User: A methionine sits in the loop at the very end of this target, a DUF493 domain-containing protein from Bacteroidota.

The target sequence is: MEPSQFRDLLNENNAWPSVYMFKFICPSDASTIAEVKGLFQGEISDLVMRDSSNGNYVSITIKTRVHDAGEVITYYEKASHIKGLMAL

The starting nanobody, numbered sequentially rather than by an antibody scheme, is: DVQLVESGGGLVQPGGSLRLSCAASGRSVGTLTVGWFRQAPGKEREFVVAISVLGSTEDAVSLEGRFTISRDNAKNTVYLQINSLRPEDTAVYYCASLDPRRDRFSFEPDDMGYWGQGTLVTVSS

Predicted structure:
């Protein structure tokens, strides 16, 4: 999906500012988990982590207040540099 | 509910290529994280590759990039391109998606929410 198309979709489905929910599939690795949390720099309203069925992954749900679609996109861009992480 | 239907399996020669399709219904494929899994005879179902709603992809490291996933939102279909086929790639290939309502999600088979019935790929030896 093109970045401008994603921005339009975000604006169509959200009113800003709002609490946005991010979901990640993360390798079960302490340093990678720390990297994901670090992206949000204490801006986290809610954090849920669950081990996968066999323990190879951790599902991470992060809720944070965002001021516009650009902020959401910036979080996704930063997350894209974390090896083995998939943003949902 | 989401229904997933795989197609495109068949008999292929080693070194060949094959494209599998996963047609989704009940929900737009653009709102799903979709993955491909496979199960060889006598083995457990294993993760092959997935694509997120945002179009990012993750594949199993052991497959050496021979498996490429793509999505066509207009056809509501996800594809698996399999290149440089080997006899050990013989398996039933399954399409699966995460349930977006769950707070436990991963590429482990038990954590997937919806499954297709599978399509058989046989690579002659």
């Amino acid at each position: 999906m093109e970045p401008s198309q994603f921005r339009d979709l975000l604006n169509e489905n959200n009113a800003w500012p709002s609490v946005y929910m991010f979901k990640f599939i993360c390798p079960s690795d302490a340093s990678t988990i720390a990297e994901v949390k670090g992206l949000f720099q204490g801006e986290i309203s809610d954090l849920v982590m669950r081990d996968s069925s066999n323990g190879n992954y951790v599902s991470i749900t992060i809720k944070t207040r965002v001021h516009d679609a650009g902020e959401v996109i910036t979080y996704y861009e930063k997350a894209s540099h974390i090896k083995g992480l998939m943003a949902l | 509910d989401v229904q997933l239907v795989e197609s495109g399996g068949g008999l292929v020669q080693p070194g060949g290529s094959l494209r599998l399709s996963c047609a989704a219904s009940g929900r737009s494929v653009g709102t799903l994280t979709v993955g491909w899994f496979r199960q060889a005879p006598g083995k457990e179902r294993e993760f092959v590759v997935a694509i997120s709603v945002l179009g990012s992809t993750e594949d199993a490291v052991s497959l050496e990039g021979r498996f490429t996933i793509s999505r066509d939102n207009a056809k509501n279909t996800v594809y698996l391109q399999i290149n440089s086929l080997r006899p050990e790639d013989t398996a039933v290939y399954y399409c699966a998606s995460l349930d977006p309502r769950r707070d436990r999600f991963s590429f482990e088979p038990d954590d997937m929410g919806y499954w297709g019935q599978g399509t058989l790929v046989t690579v002659s030896s």

Where do they meet?

Reply: The binder's CDR2 lies against that methionine, Met86, while CDR3 covers the target's strands and the loop around its Ser53. All structures and binding outcomes here are computed, and none has experimental support.

User: Binder Glu58 in CDR2 rests on target Gly84 and Met86, and Arg102 in CDR3 grazes target Lys23. How would you describe the impact of Glu58Leu with Arg102Leu?

Reply: Positive, by prediction, and the pair becomes the working design on which further mutations build. Leu58 keeps both partners, while Leu102 makes no steady contact. Leucine may suit the greasy methionine better, or removing arginine may ease repulsion with the lysine.

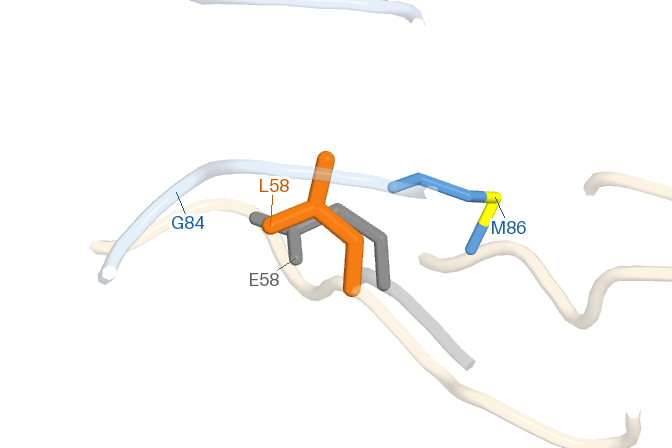
Glu58Leu beside target Gly84 and Met86, with the old side chain gray, the new one orange and target residues blue. The close-ups each come from a single predicted structure, whose polar contacts are dashed; a bond that most other predictions lack is treated as absent in the text.

User: Leu98 in CDR3 leans on target Leu88. Assess whether Leu98Tyr damages binding.

Reply: It does; predicted binding suffers. Tyr98 meets target Ile25 instead, and binder Glu108 stops packing against target Asn56. The larger ring may nudge CDR3 out of place.

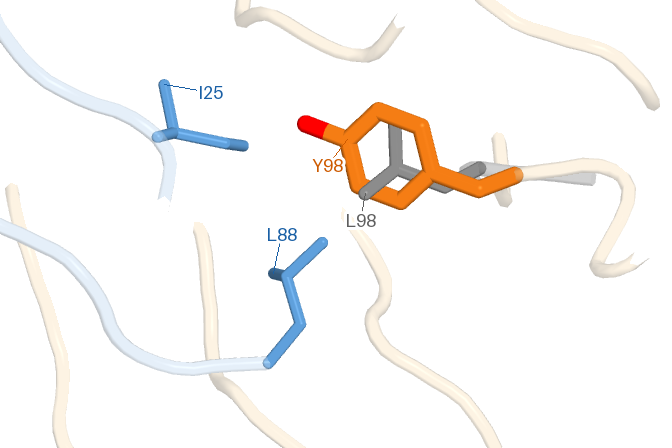
Leu98Tyr with target Ile25 and Leu88.

User: Glu108 in CDR3 hydrogen-bonds to target Ser52, Asn54 and Asn56 and lies against Tyr57. Would Glu108Ser make the binder worse or better?

Reply: Much worse, the prediction says. Ser108 only hydrogen-bonds to target Ser53. A hydroxyl probably cannot replace a carboxylate in this loop rich in hydrogen-bond donors.

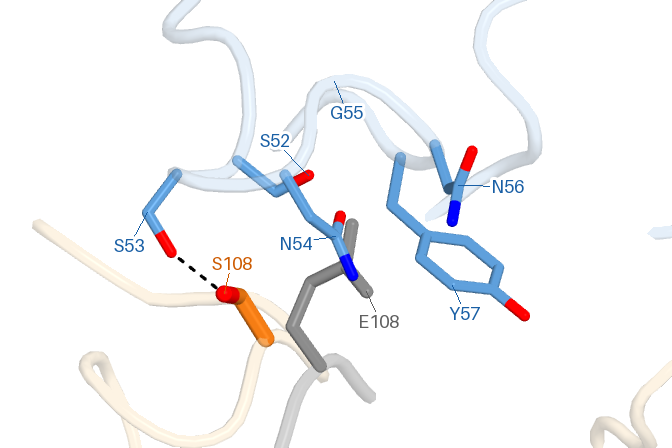
Glu108Ser with the target stretch from Ser52 to Tyr57.

User: In CDR2, binder Ser52 touches target Met86 and bonds to the Ala87 backbone, and Leu54 meets the helical target residues Phe6 and Tyr76. Phe107 in CDR3 covers target Ile25, Tyr57 and Met86. Would Ser52Val, Leu54Val and Phe107Trp be a gain or a loss?

Reply: A large predicted loss. No reliable pose emerges, so contacts offer no explanation, though a missing hydroxyl, shorter reach or added bulk could each contribute.

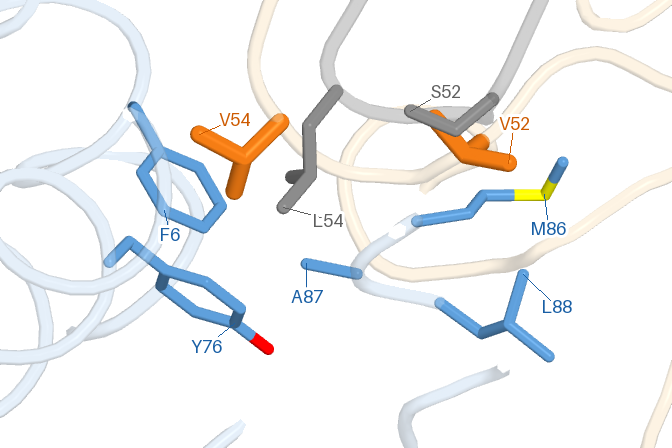
Leu54Val and Ser52Val with target Phe6, Tyr76, Met86, Ala87 and Leu88.

User: Thr57 in CDR2 skims target Met86, and Asp111 in CDR3 hydrogen-bonds to target Ser53. What happens to affinity with Thr57Val and Asp111Thr?

Reply: Predicted affinity falls sharply. Val57 stays peripheral, Thr111 has no lasting contact, and the salt bridge from binder Asp103 to target Arg50 disappears. Losing the acid is a plausible cause, but it is not tested alone.

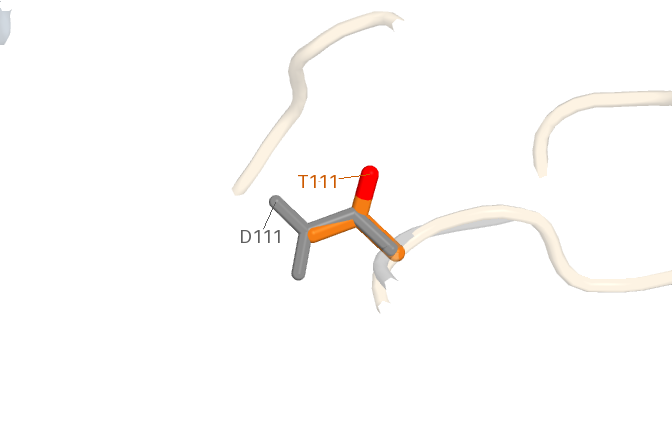
Asp111Thr, with the old binder laid onto the new pose and no target residue near enough to draw.

User: Binder Phe107 sits on target Ile25, Tyr57 and Met86. Explain briefly how Phe107Arg changes binding.

Reply: It severely erodes predicted binding, and the complex has no dependable pose. Burying a charge on this hydrophobic patch is probably costly.

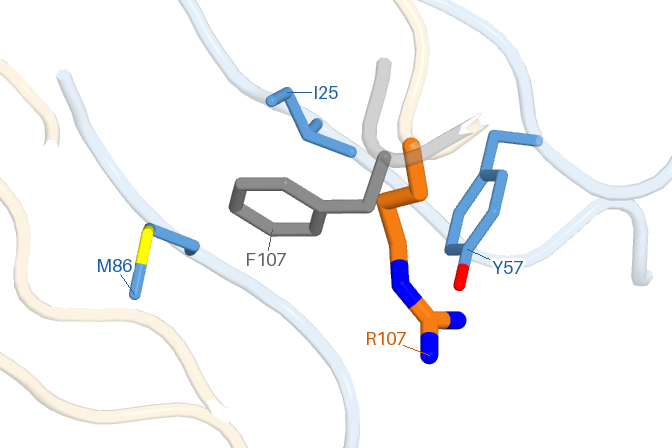
Phe107Arg, laid onto the earlier pose, with target Ile25, Tyr57 and Met86.

User: The next trial combines Ser52Thr, Ser56Ile and Phe107Asp. Binder Ser52 bonds to the target's Ala87 backbone, Ser56 brushes target Met86 and Ala87, and Phe107 covers that same patch. What is the impact?

Reply: Strongly negative, most likely. The modelled pose shifts. Thr52 and Ile56 both touch target Met86, but the bond from position 52 is gone and Asp107 finds no partner. A charge at 107 is again suspect, though the serine changes may contribute.

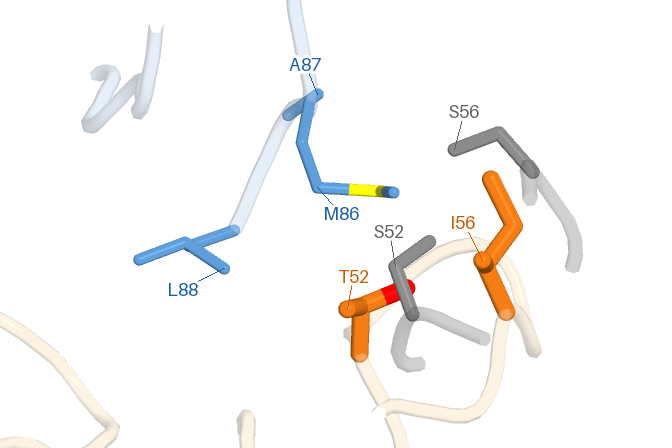
Ser52Thr and Ser56Ile with target Met86, Ala87 and Leu88.

User: In CDR3, Asp103 pairs with target Arg50, Phe105 lies across target Lys23, Phe24, Ile25, Ser59 and Leu88, and Asp110 grazes target Ser53. Assess whether Asp103Asn, Phe105Arg and Asp110Tyr damage binding.

Reply: They do; predicted binding suffers badly and the pose moves. Asn103 hydrogen-bonds to target Lys23, Tyr110 stays marginal, and Arg105 lands near that lysine. Trading broad ring packing for repulsion probably accounts for part of it.

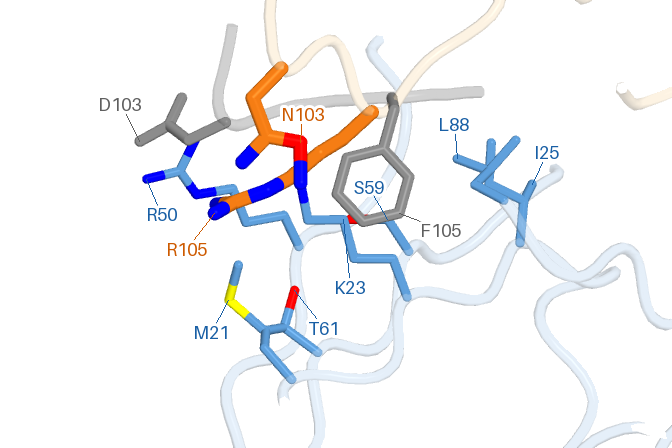
Phe105Arg and Asp103Asn with target residues including Lys23, Ile25, Arg50 and Leu88.

User: Binder Leu98 touches target Leu88, and Glu108 grips the target's Ser52 to Asn56 loop. Would Leu98Ser with Glu108Leu be worse or better?

Reply: Worse, as modelled. The binder shifts and neither new residue holds a contact. Leucine's side chain cannot hydrogen-bond to that loop, and serine may be too small to reach target Leu88.

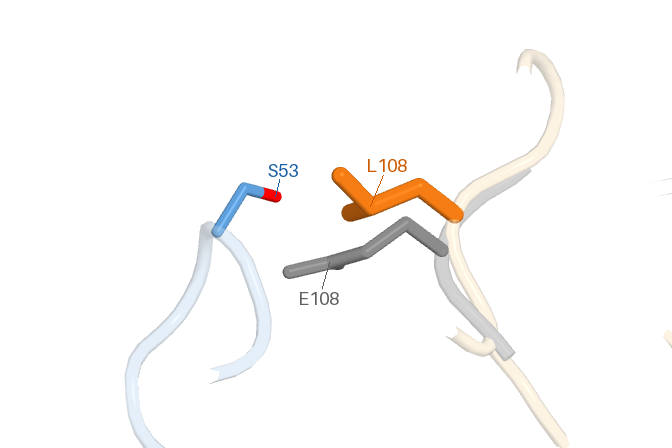
Glu108Leu near target Ser53, with the old binder laid onto the new pose.

User: Ile51 in CDR2 skims target Met86, while Glu108 holds that polar loop. Would Ile51Met with Glu108Tyr be a gain or a loss?

Reply: A heavy predicted loss. Met51 remains marginal. Tyr108 bonds to target Asp51 and the Asn54 backbone, but the pose changes and binder Asp103 leaves target Arg50. The ring may fit only by displacing CDR3.

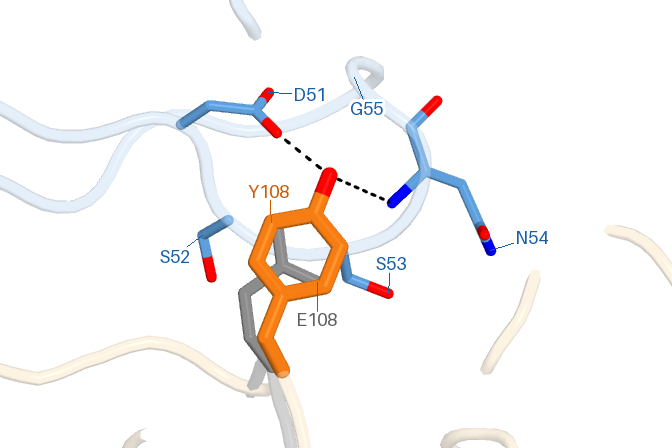
Glu108Tyr with target Asp51 through Gly55, the old binder laid onto the new pose.

User: Binder Phe105 spans the target's strands, Ser106 touches target Ser52 and Tyr57, and Glu108 bonds to the loop. What happens to affinity with Phe105Tyr, Ser106Arg and Glu108Asp?

Reply: Predicted affinity falls. Tyr105 bonds to target Thr61 but leaves Phe24, Arg106 bonds to the target's Asp51 backbone, and Asp108 moves to target Ser53. The bridge to target Arg50 is lost, and this trial cannot separate the three effects.

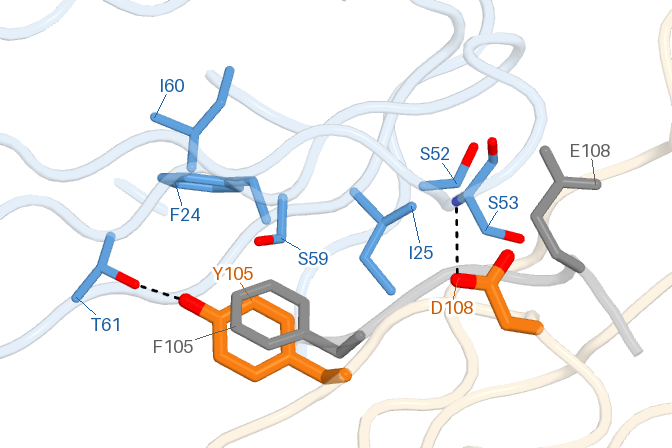
Phe105Tyr and Glu108Asp with target residues including Phe24, Ser53 and Thr61.

User: Explain how Glu108Asp alone changes binding, given the glutamate's bonds to target Ser52, Asn54 and Asn56.

Reply: It boosts predicted binding and joins the working design. Asp108 lies against target Ser52 and bonds to both the side chain and backbone of Ser53. The shorter acid may let the binder settle differently: its framework Phe47 now meets target Tyr57 and its Ser56 meets Met86, although Thr33 and Leu98 release target Leu88. The previous loss therefore points to Tyr105, Arg106 or their combination with Asp108.

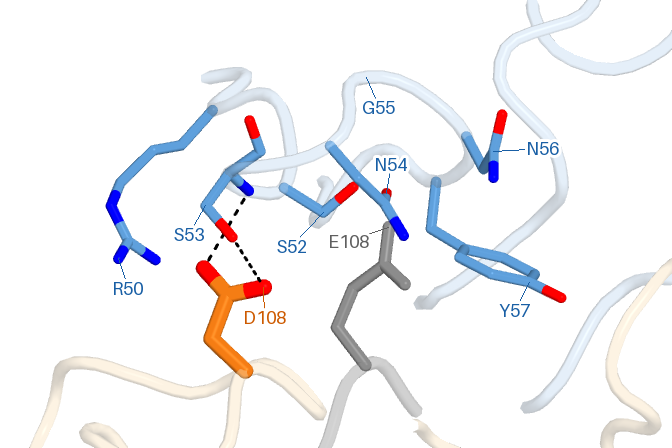
Glu108Asp with target Arg50 and Ser52 through Tyr57.

User: Binder Leu58 now nestles among target Ile25, Tyr57 and Met86. How would you describe the impact of Leu58Gln?

Reply: Very negative, by prediction. Gln58 gains a hydrogen bond to the target's Gly84 backbone but loses Ile25, and neighboring CDR2 contacts loosen. Hydrophobic packing seems to outweigh the bond.

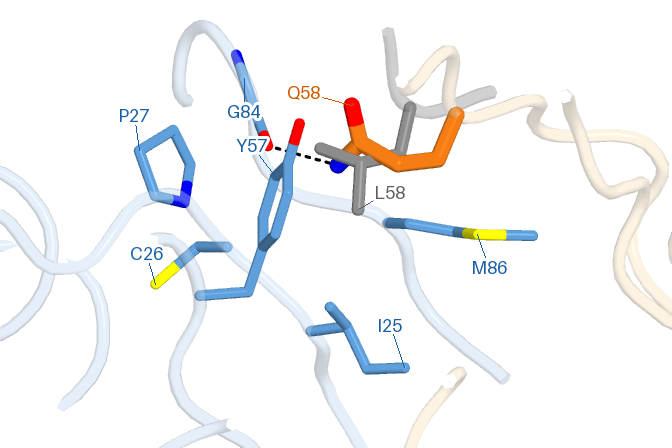
Leu58Gln with target residues including Ile25, Tyr57, Gly84 and Met86.

User: Binder Asp108 clasps target Ser53. Assess whether Asp108Tyr damages binding.

Reply: It does; predicted binding suffers greatly. Tyr108 makes extensive contact from target Asp51 to Asn54, yet the bonds to Ser53 vanish, and binder Ser56 leaves target Met86 and Ala87. A compact acid apparently seats the binder better than a ring.

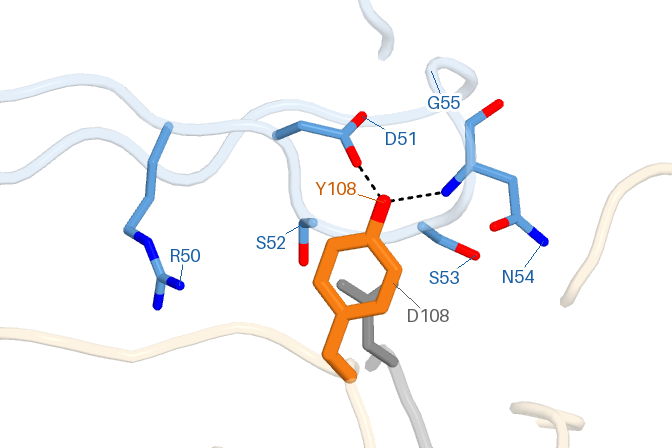
Asp108Tyr with target Arg50 through Gly55.

User: Binder Asp103 now only grazes target Lys23, Arg104 presses against target Arg50, and Phe107 touches target Ile25 and Met86. Would Asp103Gly, Arg104Leu and Phe107Leu be worse or better?

Reply: Better, in the prediction, and all three enter the working design. Gly103 stays marginal, Leu104 rests on target Arg50, and Leu107 meets target Ile25 and Tyr57. Relief of repulsion between the arginines is a plausible reason, but no mutation is isolated.

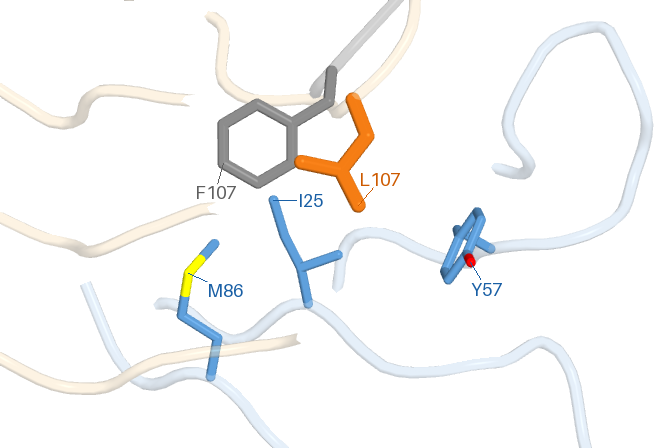
Phe107Leu with target Ile25, Tyr57 and Met86.

User: Binder Leu58 contacts target Ile25, Tyr57, Gly84 and Met86, Phe105 makes a backbone bond to target Ser59, and Leu107 touches target Ile25 and Tyr57. Would Leu58Asn, Phe105Tyr and Leu107Phe be a gain or a loss?

Reply: A large predicted loss. Phe107 regains target Met86, but Asn58 hardly engages and Tyr105 loses target Ser59. The glutamine result suggests that polarity at 58 is at least partly responsible.

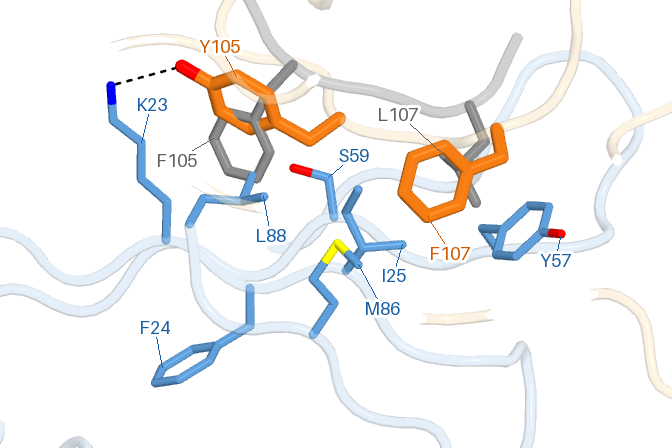
Phe105Tyr and Leu107Phe with target residues including Ile25, Tyr57, Ser59 and Met86.

User: Thr33 in CDR1 brushes target Leu88, and binder Leu104 rests on target Arg50. What happens to affinity with Thr33Ile and Leu104Ile?

Reply: Predicted affinity falls steeply. Ile33 packs against target Leu88, but Ile104 withdraws from target Arg50 and binder Phe105 loses its backbone bond. Branching close to the backbone at 104 may distort CDR3, though Ile33 could also contribute.

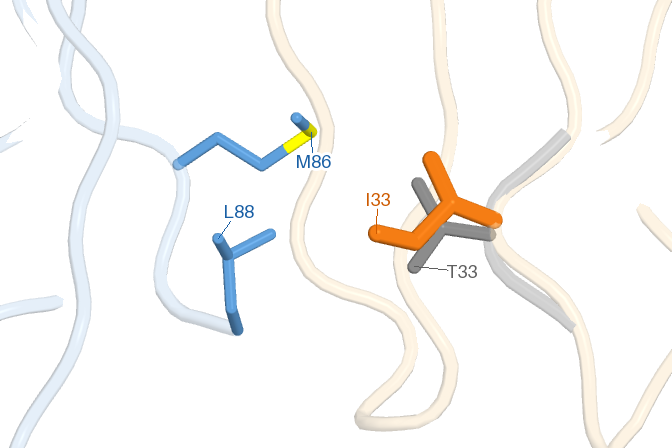
Thr33Ile with target Met86 and Leu88.

User: Binder Ile51 skims target Met86, Leu58 fills the patch beside that methionine, and Leu98 grazes target Leu88. Explain how Ile51Pro, Leu58Ile and Leu98Lys change binding.

Reply: They erode predicted binding drastically, leaving no trustworthy pose to interpret. Proline might disrupt the strand leading into CDR2, but the cause is unresolved.

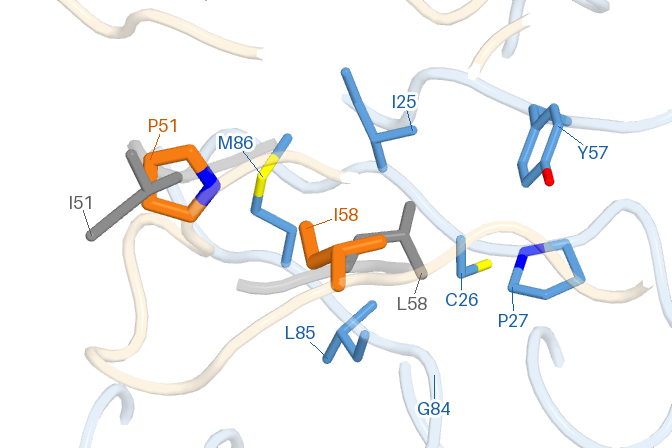
Leu58Ile and Ile51Pro, laid onto the earlier pose, with target residues including Ile25, Tyr57 and Met86.

User: Binder Ser56 touches target Met86 and Ala87 and bonds to the latter's backbone. What is the impact of Ser56Lys?

Reply: Negative, most likely. In the model, Lys56 keeps target Met86 but loses Ala87, probably because the short hydroxyl is needed for that bond.

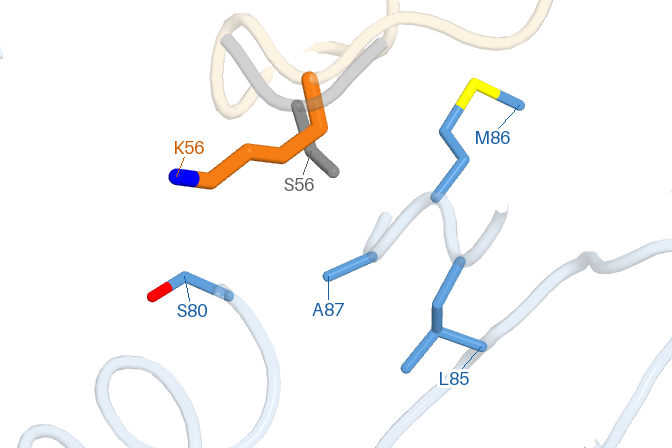
Ser56Lys with target Ser80, Leu85, Met86 and Ala87.

User: Which design comes out best overall?

Reply: The one carrying Glu58Leu, Arg102Leu, Asp103Gly, Arg104Leu, Phe107Leu and Glu108Asp. It has a confidently modelled interface and is predicted to bind far better than the start.

Its sequence is: DVQLVESGGGLVQPGGSLRLSCAASGRSVGTLTVGWFRQAPGKEREFVVAISVLGSTLDAVSLEGRFTISRDNAKNTVYLQINSLRPEDTAVYYCASLDPRLGLFSLDPDDMGYWGQGTLVTVSS

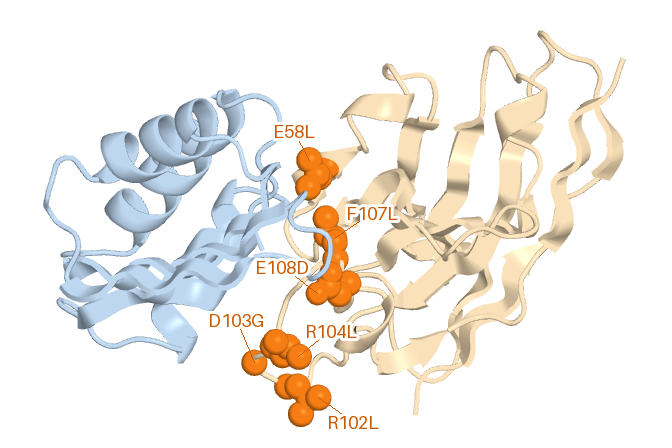
The final complex, with the target pale blue, the binder pale orange and side chains that differ from the start as orange spheres.

User: What does this target want from a binder?

Reply: The predictions favor hydrophobic cover for target Ile25, Tyr57 and Met86, supplied by leucines at binder positions 58 and 107, with Phe105 across the strands and Leu54 reaching target Phe6 and Tyr76. They favor small hydroxyls at binder 52 and 56 for the target's Ala87 backbone, and a short acid at 108 for target Ser53. Target Arg50 is met by binder Leu104 and a salt bridge from Asp111.

They disfavor polar residues at binder 58, charges at 107, bulk or loss of the acid at 108, and probably positive charges facing target Lys23 or Arg50. An extra hydrogen bond does not appear to compensate for disturbed packing.